Antibody Fv variants against a Methanobrevibacter cofactor biosynthesis protein

A tryptophan, the only one in the target sequence, sat in a helix of the binding site, which also took in several strands and a set of acidic loops. The target was a dinitrogenase iron-molybdenum cofactor biosynthesis domain-containing protein from Methanobrevibacter, or possibly one domain of it, and the binder was a 226-residue antibody Fv. All structures and outcomes here came from computation, and none was measured.

Target sequence: MRLAVASSDGKNVNLHFGKAKSIFIFDFDEEGNNKVFVEKRTVEFVLGQKHQWMKTLNTISDCDVVICVQAGFKSKFGIEESGLKLVEDEGPIDEVINRYIEHYKFMRNPL

Starting Fv: VH: QVQLVQSGAEVKKPGSSVKVSCKASGGTFSSSIMHWVRQAPGQGLEWIGMIILLFGTANYNQKFKGRATITADKSTSTAYMELSSLRSEDTAVYYCARRSSPSSRLFAYWGQGTLVTVSS VL: QIQLTQSPSSLSASVGDRVTITCSASSSVYTLYWYQQKPGKAPKAWIYYTSKLASGVPSRFSGSGSGTDYTLTISSLQPEDFATYYCQQDFKLPYTFGGGTKVEIK

Folding the sequences together gives this model.
Amino acid sequence: MRLAVASSDGKNVNLHFGKAKSIFIFDFDEEGNNKVFVEKRTVEFVLGQKHQWMKTLNTISDCDVVICVQAGFKSKFGIEESGLKLVEDEGPIDEVINRYIEHYKFMRNPL
Amino acid sequence: QVQLVQSGAEVKKPGSSVKVSCKASGGTFSSSIMHWVRQAPGQGLEWIGMIILLFGTANYNQKFKGRATITADKSTSTAYMELSSLRSEDTAVYYCARRSSPSSRLFAYWGQGTLVTVSS
Amino acid sequence: QIQLTQSPSSLSASVGDRVTITCSASSSVYTLYWYQQKPGKAPKAWIYYTSKLASGVPSRFSGSGSGTDYTLTISSLQPEDFATYYCQQDFKLPYTFGGGTKVEIK
Repeated sequence: MRLAVASSDGKNVNLHFGKAKSIFIFDFDEEGNNKVFVEKRTVEFVLGQKHQWMKTLNTISDCDVVICVQAGFKSKFGIEESGLKLVEDEGPIDEVINRYIEHYKFMRNPL
Repeated sequence: QVQLVQSGAEVKKPGSSVKVSCKASGGTFSSSIMHWVRQAPGQGLEWIGMIILLFGTANYNQKFKGRATITADKSTSTAYMELSSLRSEDTAVYYCARRSSPSSRLFAYWGQGTLVTVSS
Repeated sequence: QIQLTQSPSSLSASVGDRVTITCSASSSVYTLYWYQQKPGKAPKAWIYYTSKLASGVPSRFSGSGSGTDYTLTISSLQPEDFATYYCQQDFKLPYTFGGGTKVEIK
């Protein structure tokens, strides 16, 4: 499972999807364990071009989940239609990731 | 079930371009990513790039950036890969491929392949 | 990019033999994929997430490894197993494949 996290500083989830110039990539095994930092990615926006959220989406097309502060209606649709899960959250990356991973584990094994 | 049907074999001269097609059927076109992979005769596999079929946004292996162009036509459920400035080392079988699901990340569906021969 | 080196490049074995194929990555990949390819055919998905068998793959196949070193093992080689096997990583773009291991009948 590959998580994309929209962050300007590598410390906090603090960017909107369509404005995220940097994305931090993390891998987990199928059970949601064994976190690995993969890399930082840069999204290149072109001044005056529309559909900047498509550039963000293209940058993370290998990912399974994207975590950002917010995504607009069109980008929410595009994310989900591409087979990615959207998570809107903010704060310290480790805390945000842990909240999602706890949810993921619960959904696999609901009791 | 997903089926991927590619265009026929082509013979090209050095310096020309080739455009290979891949028609998807038996699944939803809009919810998938199409990958392109090539295999030179007697050689291993090489990833060229991918496209989000619904939006037409493509990502490339840096090796092919500037020569490869990956596009899609939603109305015909068809993806295309065009390679320009062909050289003899571009002689290969070109495959389209799709993942079974994002969680498995496995290339489970492959086209039959398209042989492109570049000869002077 | 991450280079994958398969060993051996080819091998000859008899039906019933135990066959082991290795894949070594230039840096940690944490999981690995395997494909089977027969002459004139597209690759077939074989093993994913290092050790999980794709649908329809016989239980005589197994995968293992971690970090940079991975193996595919056939416990008792059958006639239909003569093929070329490729490893693949998806940890970092560009996706890369090993050079292949051709398994031939002795």

The prefixes H: and L: mark the binder's heavy and light chains, and residues without a prefix belong to the target. Numbering is sequential along each chain and follows no antibody scheme. Each mutant was made from, and compared with, the best design at that point, called the parent.

In the starting model, CDR-H2 lay across the target's helices. H:F55 packed against W53, M54, L57 and G78, with H:I52 on L57 and S61, H:L54 on E81 and H:T57 on N58. CDR-H3 met the loop carrying D62 and D64. The light chain covered the strand residues R2, V36 and V38 and made a salt bridge from L:K52 to E30.

The first mutant, L:Y30F in CDR-L1, was computed to be favorable. The tyrosine had rested only on V36. The phenylalanine kept that contact and also lay against D27, F28, D29 and N34. The two side chains differ by a single hydroxyl, so its removal probably let the ring settle more closely against the strands and their connecting loop, with no polar group to accommodate. This mutant became the parent.

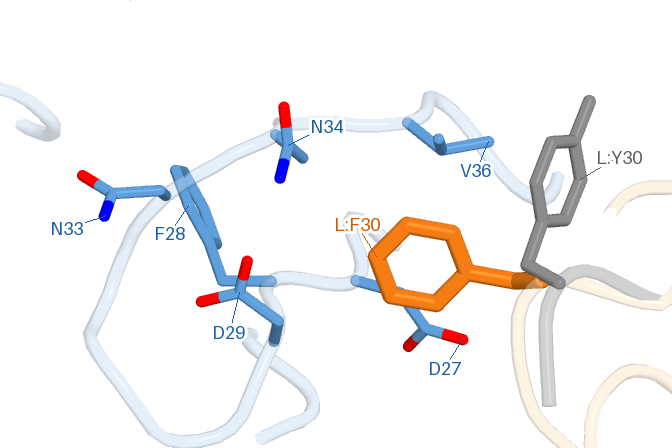
L:Y30F beside D27, F28, D29, N34 and V36, with the old side chain in gray, the new one in orange and target residues in blue. These views use one predicted model apiece and draw its polar contacts as dashes; only those that persist from model to model count as bonds in the text.

H:L54N, in CDR-H2, gave a favorable computed result. Leucine had pressed against E81, whereas asparagine hydrogen-bonded to it. A small polar side chain is plausibly a better neighbor for a glutamate than a hydrocarbon, which can displace water from a carboxylate without replacing its hydrogen bonds. A salt bridge also appeared elsewhere, between H:R99 and D64, and may have contributed. The edit was carried forward.

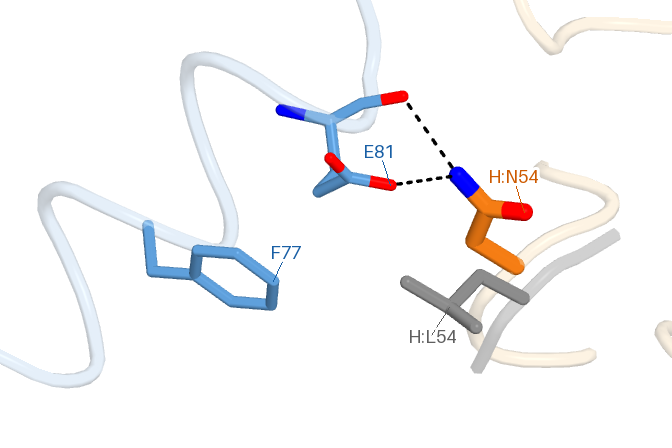
H:L54N with target residues F77 and E81.

At the same position, H:N54T was computed to be neutral. Threonine only grazed E81, and the asparagine's hydrogen bond was gone. Since that loss cost nothing evident, the advantage over leucine may have come more from being small and polar than from that particular bond. The parent kept H:N54.

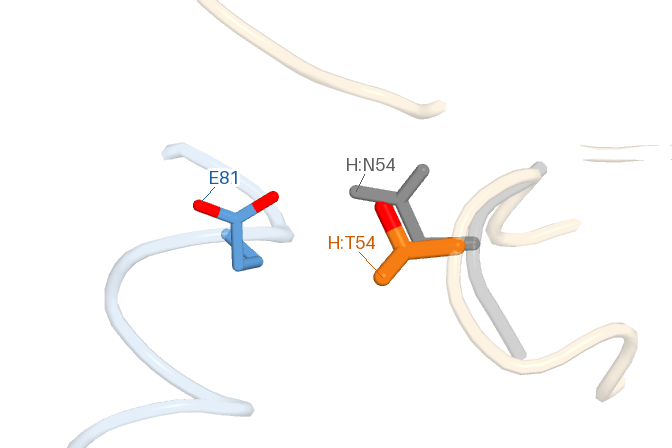
H:N54T next to target residue E81.

The CDR-L3 edit L:Y95M made no appreciable computed difference. Tyrosine had only brushed D62, and methionine found no lasting contact with the target, so the position appeared peripheral. L:K92 gained a hydrogen bond to the backbone of V38, but this brought no net benefit, and the edit was not retained.

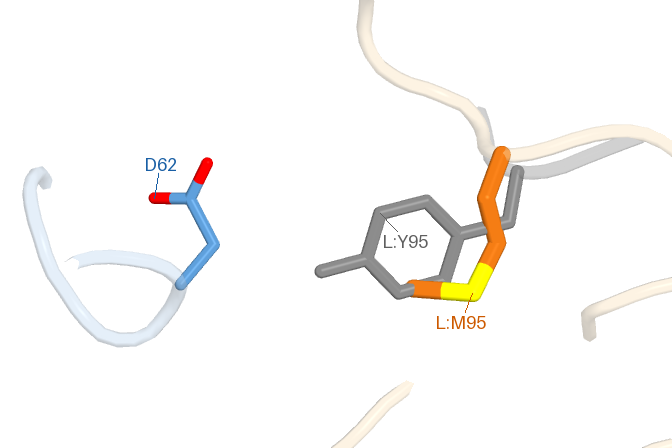
L:Y95M near target residue D62.

H:I52L + L:Y48N, which paired a CDR-H2 edit with one in the light-chain framework, was computed to be strongly unfavorable. The local changes looked small. Leucine touched L57 and S61 as isoleucine had, and asparagine gave up only the tyrosine's marginal contact with E30. Their neighbors were disturbed, however: H:N54 lost its hydrogen bond to E81, and L:K52 no longer packed against E30. Altered branching in the heavy-chain loop or the missing ring in the light chain could have shifted those residues, but the penalty could not be divided between the edits. Both were dropped.

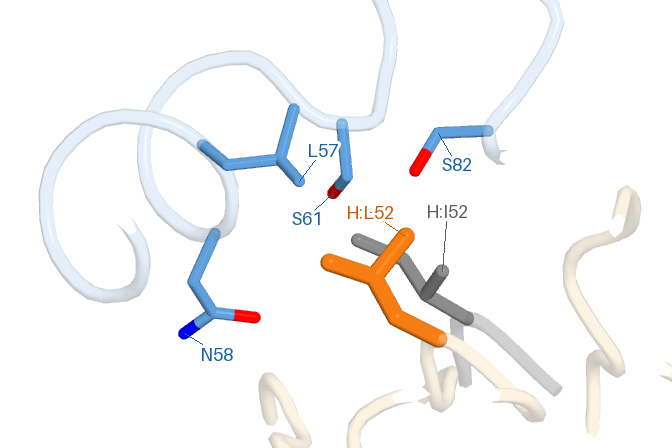
H:I52L among target residues L57, N58, S61 and S82.

For H:I33S + H:N59T, in CDR-H1 and CDR-H2, the computed effect was unfavorable. H:I33 had leaned on S61, while the shorter serine held no stable contact. H:N59 had hydrogen-bonded to S61 and to both the side chain and backbone of N58, and threonine preserved only the bond to S61. H:I52 also came away from L57. Together the edits thinned both packing and hydrogen bonding along this stretch of the target, which probably explained the result, though neither was tested alone. The parent was unchanged.

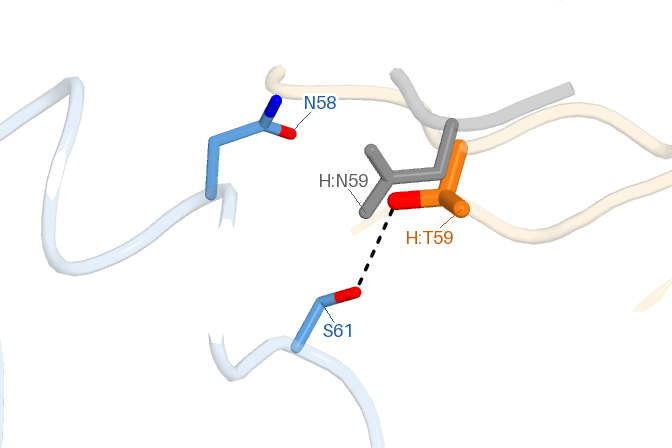
H:N59T facing target residues N58 and S61.

The single framework edit L:Y48H was computed to be unfavorable. Histidine lost the tyrosine's faint contact with E30, which seemed too little to account for the outcome. Beyond the edited site, L:Y49 lost a hydrogen bond to the backbone of M1, and L:K52 lost a salt bridge with E31. Both mutants that replaced L:Y48 had therefore cost L:K52 a contact, suggesting that the tyrosine helped hold CDR-L2 in position. It stayed in the parent.

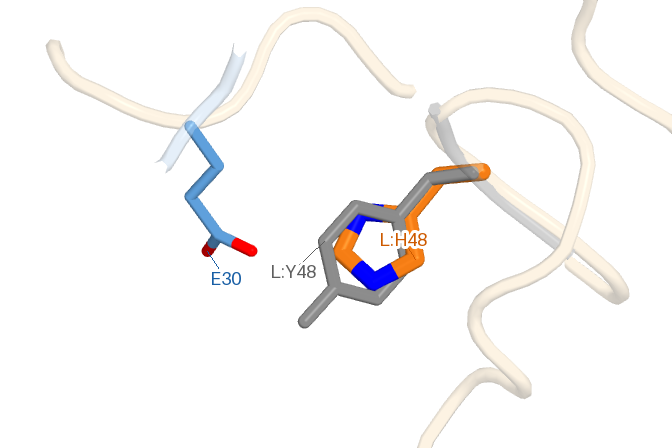
L:Y48H alongside target residue E30.

In CDR-H3, H:P102V came out about level with the parent in the calculation. Valine sat against D64 just as proline had, and L:Y48 picked up a hydrogen bond to E30. Either compact nonpolar residue apparently served, with no sign that the loop depended on proline's constrained backbone. Proline was kept.

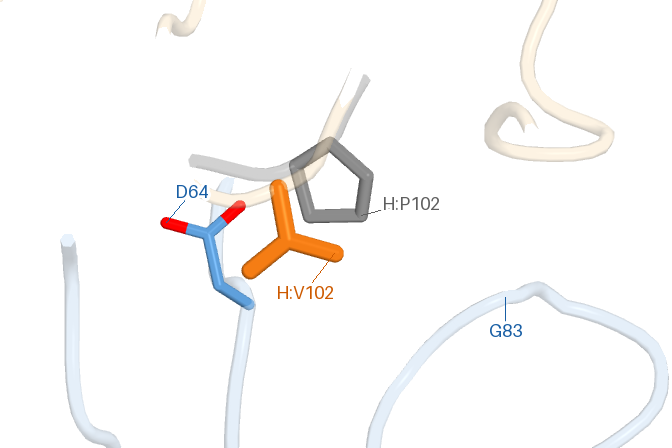
H:P102V with target residues D64 and G83.

H:N59L, in CDR-H2, produced an unfavorable computed change. Leucine is close to asparagine in size, but its side chain can neither donate nor accept a hydrogen bond. The bonds to N58, its backbone and S61 gave way to glancing contact with those residues. With no second edit involved, this result pointed to the amide as the useful feature of H:N59, which was retained.

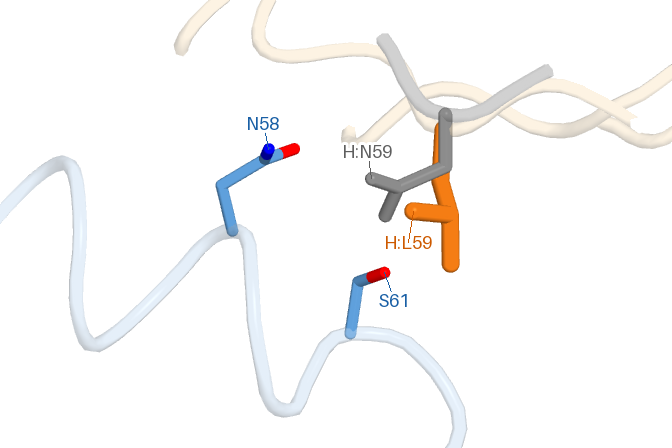
H:N59L opposite target residues N58 and S61.

The mutant H:S32N + H:T57I, spanning CDR-H1 and CDR-H2, was computed to be favorable. H:N32 made a hydrogen bond to the backbone of E81, as serine had. H:I57 kept the threonine's contact with N58 and reached M54 as well, placing a larger hydrophobic side chain against a methionine already touched by H:F55. This added packing was the most visible change and a plausible cause, but no mutant isolated it. Both edits passed into the new parent.

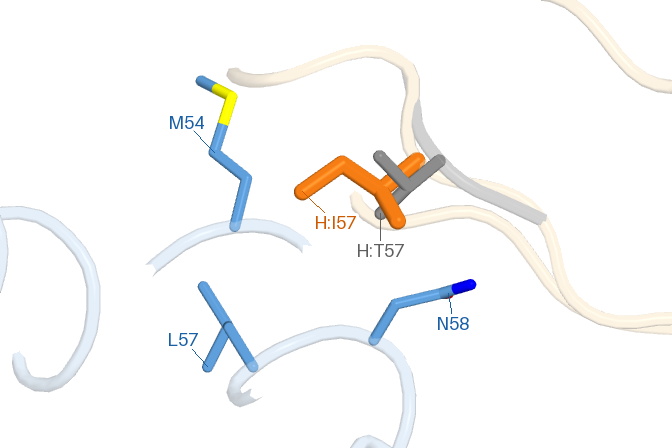
H:T57I against target residues M54, L57 and N58.

H:N32K left the computed outcome essentially unchanged. The hydrogen bond to the E81 backbone disappeared, and lysine lay along E81 and S82 instead. Packing may have made up for the lost bond. The positive charge formed no salt bridge despite the neighboring glutamate, and the parent kept asparagine.

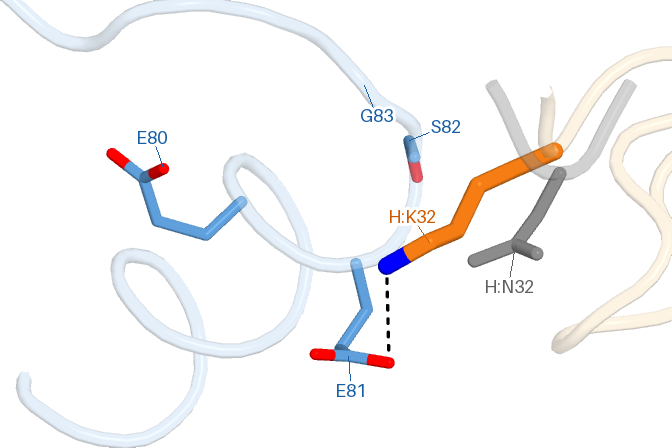
H:N32K beside target residues E80, E81, S82 and G83.

Restoring the starting CDR-L1 residue with L:F30Y was computed to be unfavorable. The ring withdrew from D27, F28, D29 and N34 and again touched only V36. This mirrored the first mutant and showed that the preference for phenylalanine persisted after the heavy chain had changed. L:F30 remained.

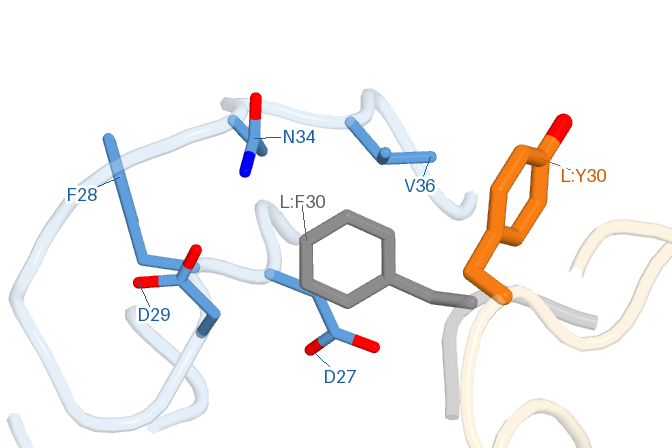
L:F30Y with target residues D27, F28, D29, N34 and V36.

L:F30N put a small amide at the same site, and the calculation found it unfavorable. Asparagine stayed on V36 and hydrogen-bonded to D27, but the broad packing of the ring was lost. H:R105 also changed partners, forming a salt bridge with D27 while giving up its salt bridge with D64 and its hydrogen bond to the D62 backbone. The new polar contacts apparently did not repay those losses, and the edit was discarded.

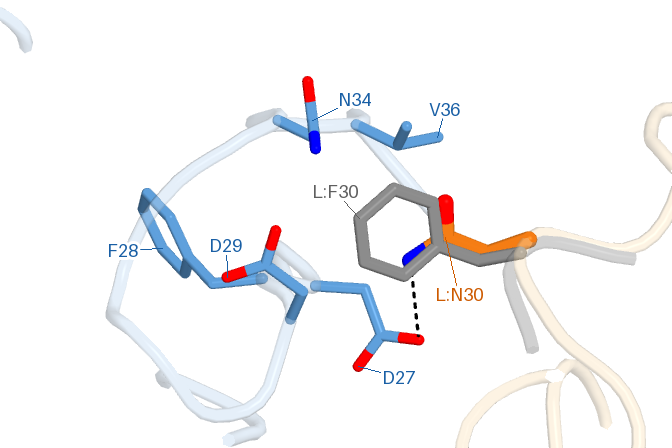
L:F30N near target residues D27, F28, D29, N34 and V36.

With L:F30T, the computed effect was strongly unfavorable. Threonine likewise traded the ring's packing for a hydrogen bond to D27 while keeping V36, and H:R105 made the same switch. The contacts did not explain why the penalty was larger than for asparagine. Taken together, the replacements suggested that this patch preferred a broad nonpolar face, despite its aspartates. The parent again kept phenylalanine.

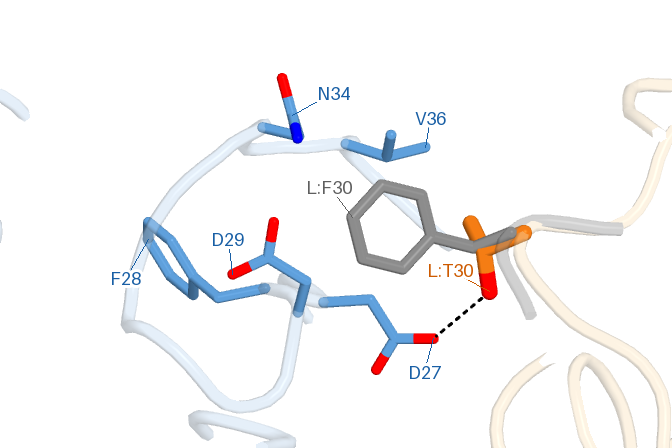
L:F30T among target residues D27, F28, D29, N34 and V36.

H:N32L + L:L93D, in CDR-H1 and CDR-L3, was computed to be highly unfavorable. H:L32 could not keep the hydrogen bond to the E81 backbone and scarcely reached that residue. L:L93 had packed against D62, whereas aspartate made no persistent contact, possibly because the two carboxylates repelled each other. New packing of L:Y48 on E30 and a hydrogen bond from L:K92 to the V38 backbone did not compensate. H:N32K had shed the same E81 bond without harm, which cast some suspicion on the aspartate, but lysine had gained packing that leucine lacked. Either edit could have contributed, and neither was kept.

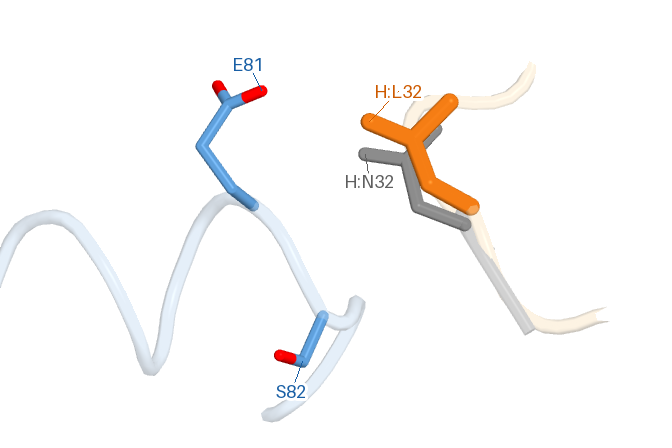
H:N32L next to target residues E81 and S82.

The best design overall was H:S32N + H:L54N + H:T57I + L:Y30F. It was computed to be far more favorable than the start, and its interface was predicted with confidence.

Final Fv: VH: QVQLVQSGAEVKKPGSSVKVSCKASGGTFSSNIMHWVRQAPGQGLEWIGMIILNFGIANYNQKFKGRATITADKSTSTAYMELSSLRSEDTAVYYCARRSSPSSRLFAYWGQGTLVTVSS VL: QIQLTQSPSSLSASVGDRVTITCSASSSVFTLYWYQQKPGKAPKAWIYYTSKLASGVPSRFSGSGSGTDYTLTISSLQPEDFATYYCQQDFKLPYTFGGGTKVEIK

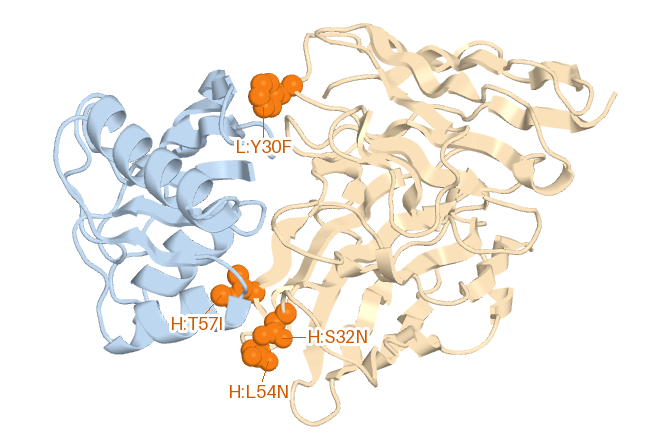
The whole final complex, with the target in pale blue, the binder in pale orange and the side chains that differ from the start as orange spheres.

Along the target's helices, the predictions favored hydrophobic side chains flanked by polar ones. H:I52, H:F55 and H:I57 covered W53, M54 and L57 between them, although H:F55 was never varied and the other two changed only in paired edits. H:N59 was best left as an amide that could bond to N58 and S61. Beside E81, the small polar H:N54 or H:T54 was preferred to leucine, while H:N32 and H:K32 served about equally.

On the strands and acidic loops, the clearest predicted preference was for a plain aromatic ring at L:F30. The best model also kept L:Y48 as a likely support for CDR-L2, L:L93 against D62, and backbone hydrogen bonds from L:D90 and L:F91 to R2. Basic residues, none of them edited, met the acidic loops, with L:K52 at E30 and E31 and both H:R99 and H:R105 at D64. The predictions argued against a hydroxyl or a small polar residue in place of L:F30, leucine in place of H:N59, replacement of L:Y48 and, less certainly, a negative charge facing D62.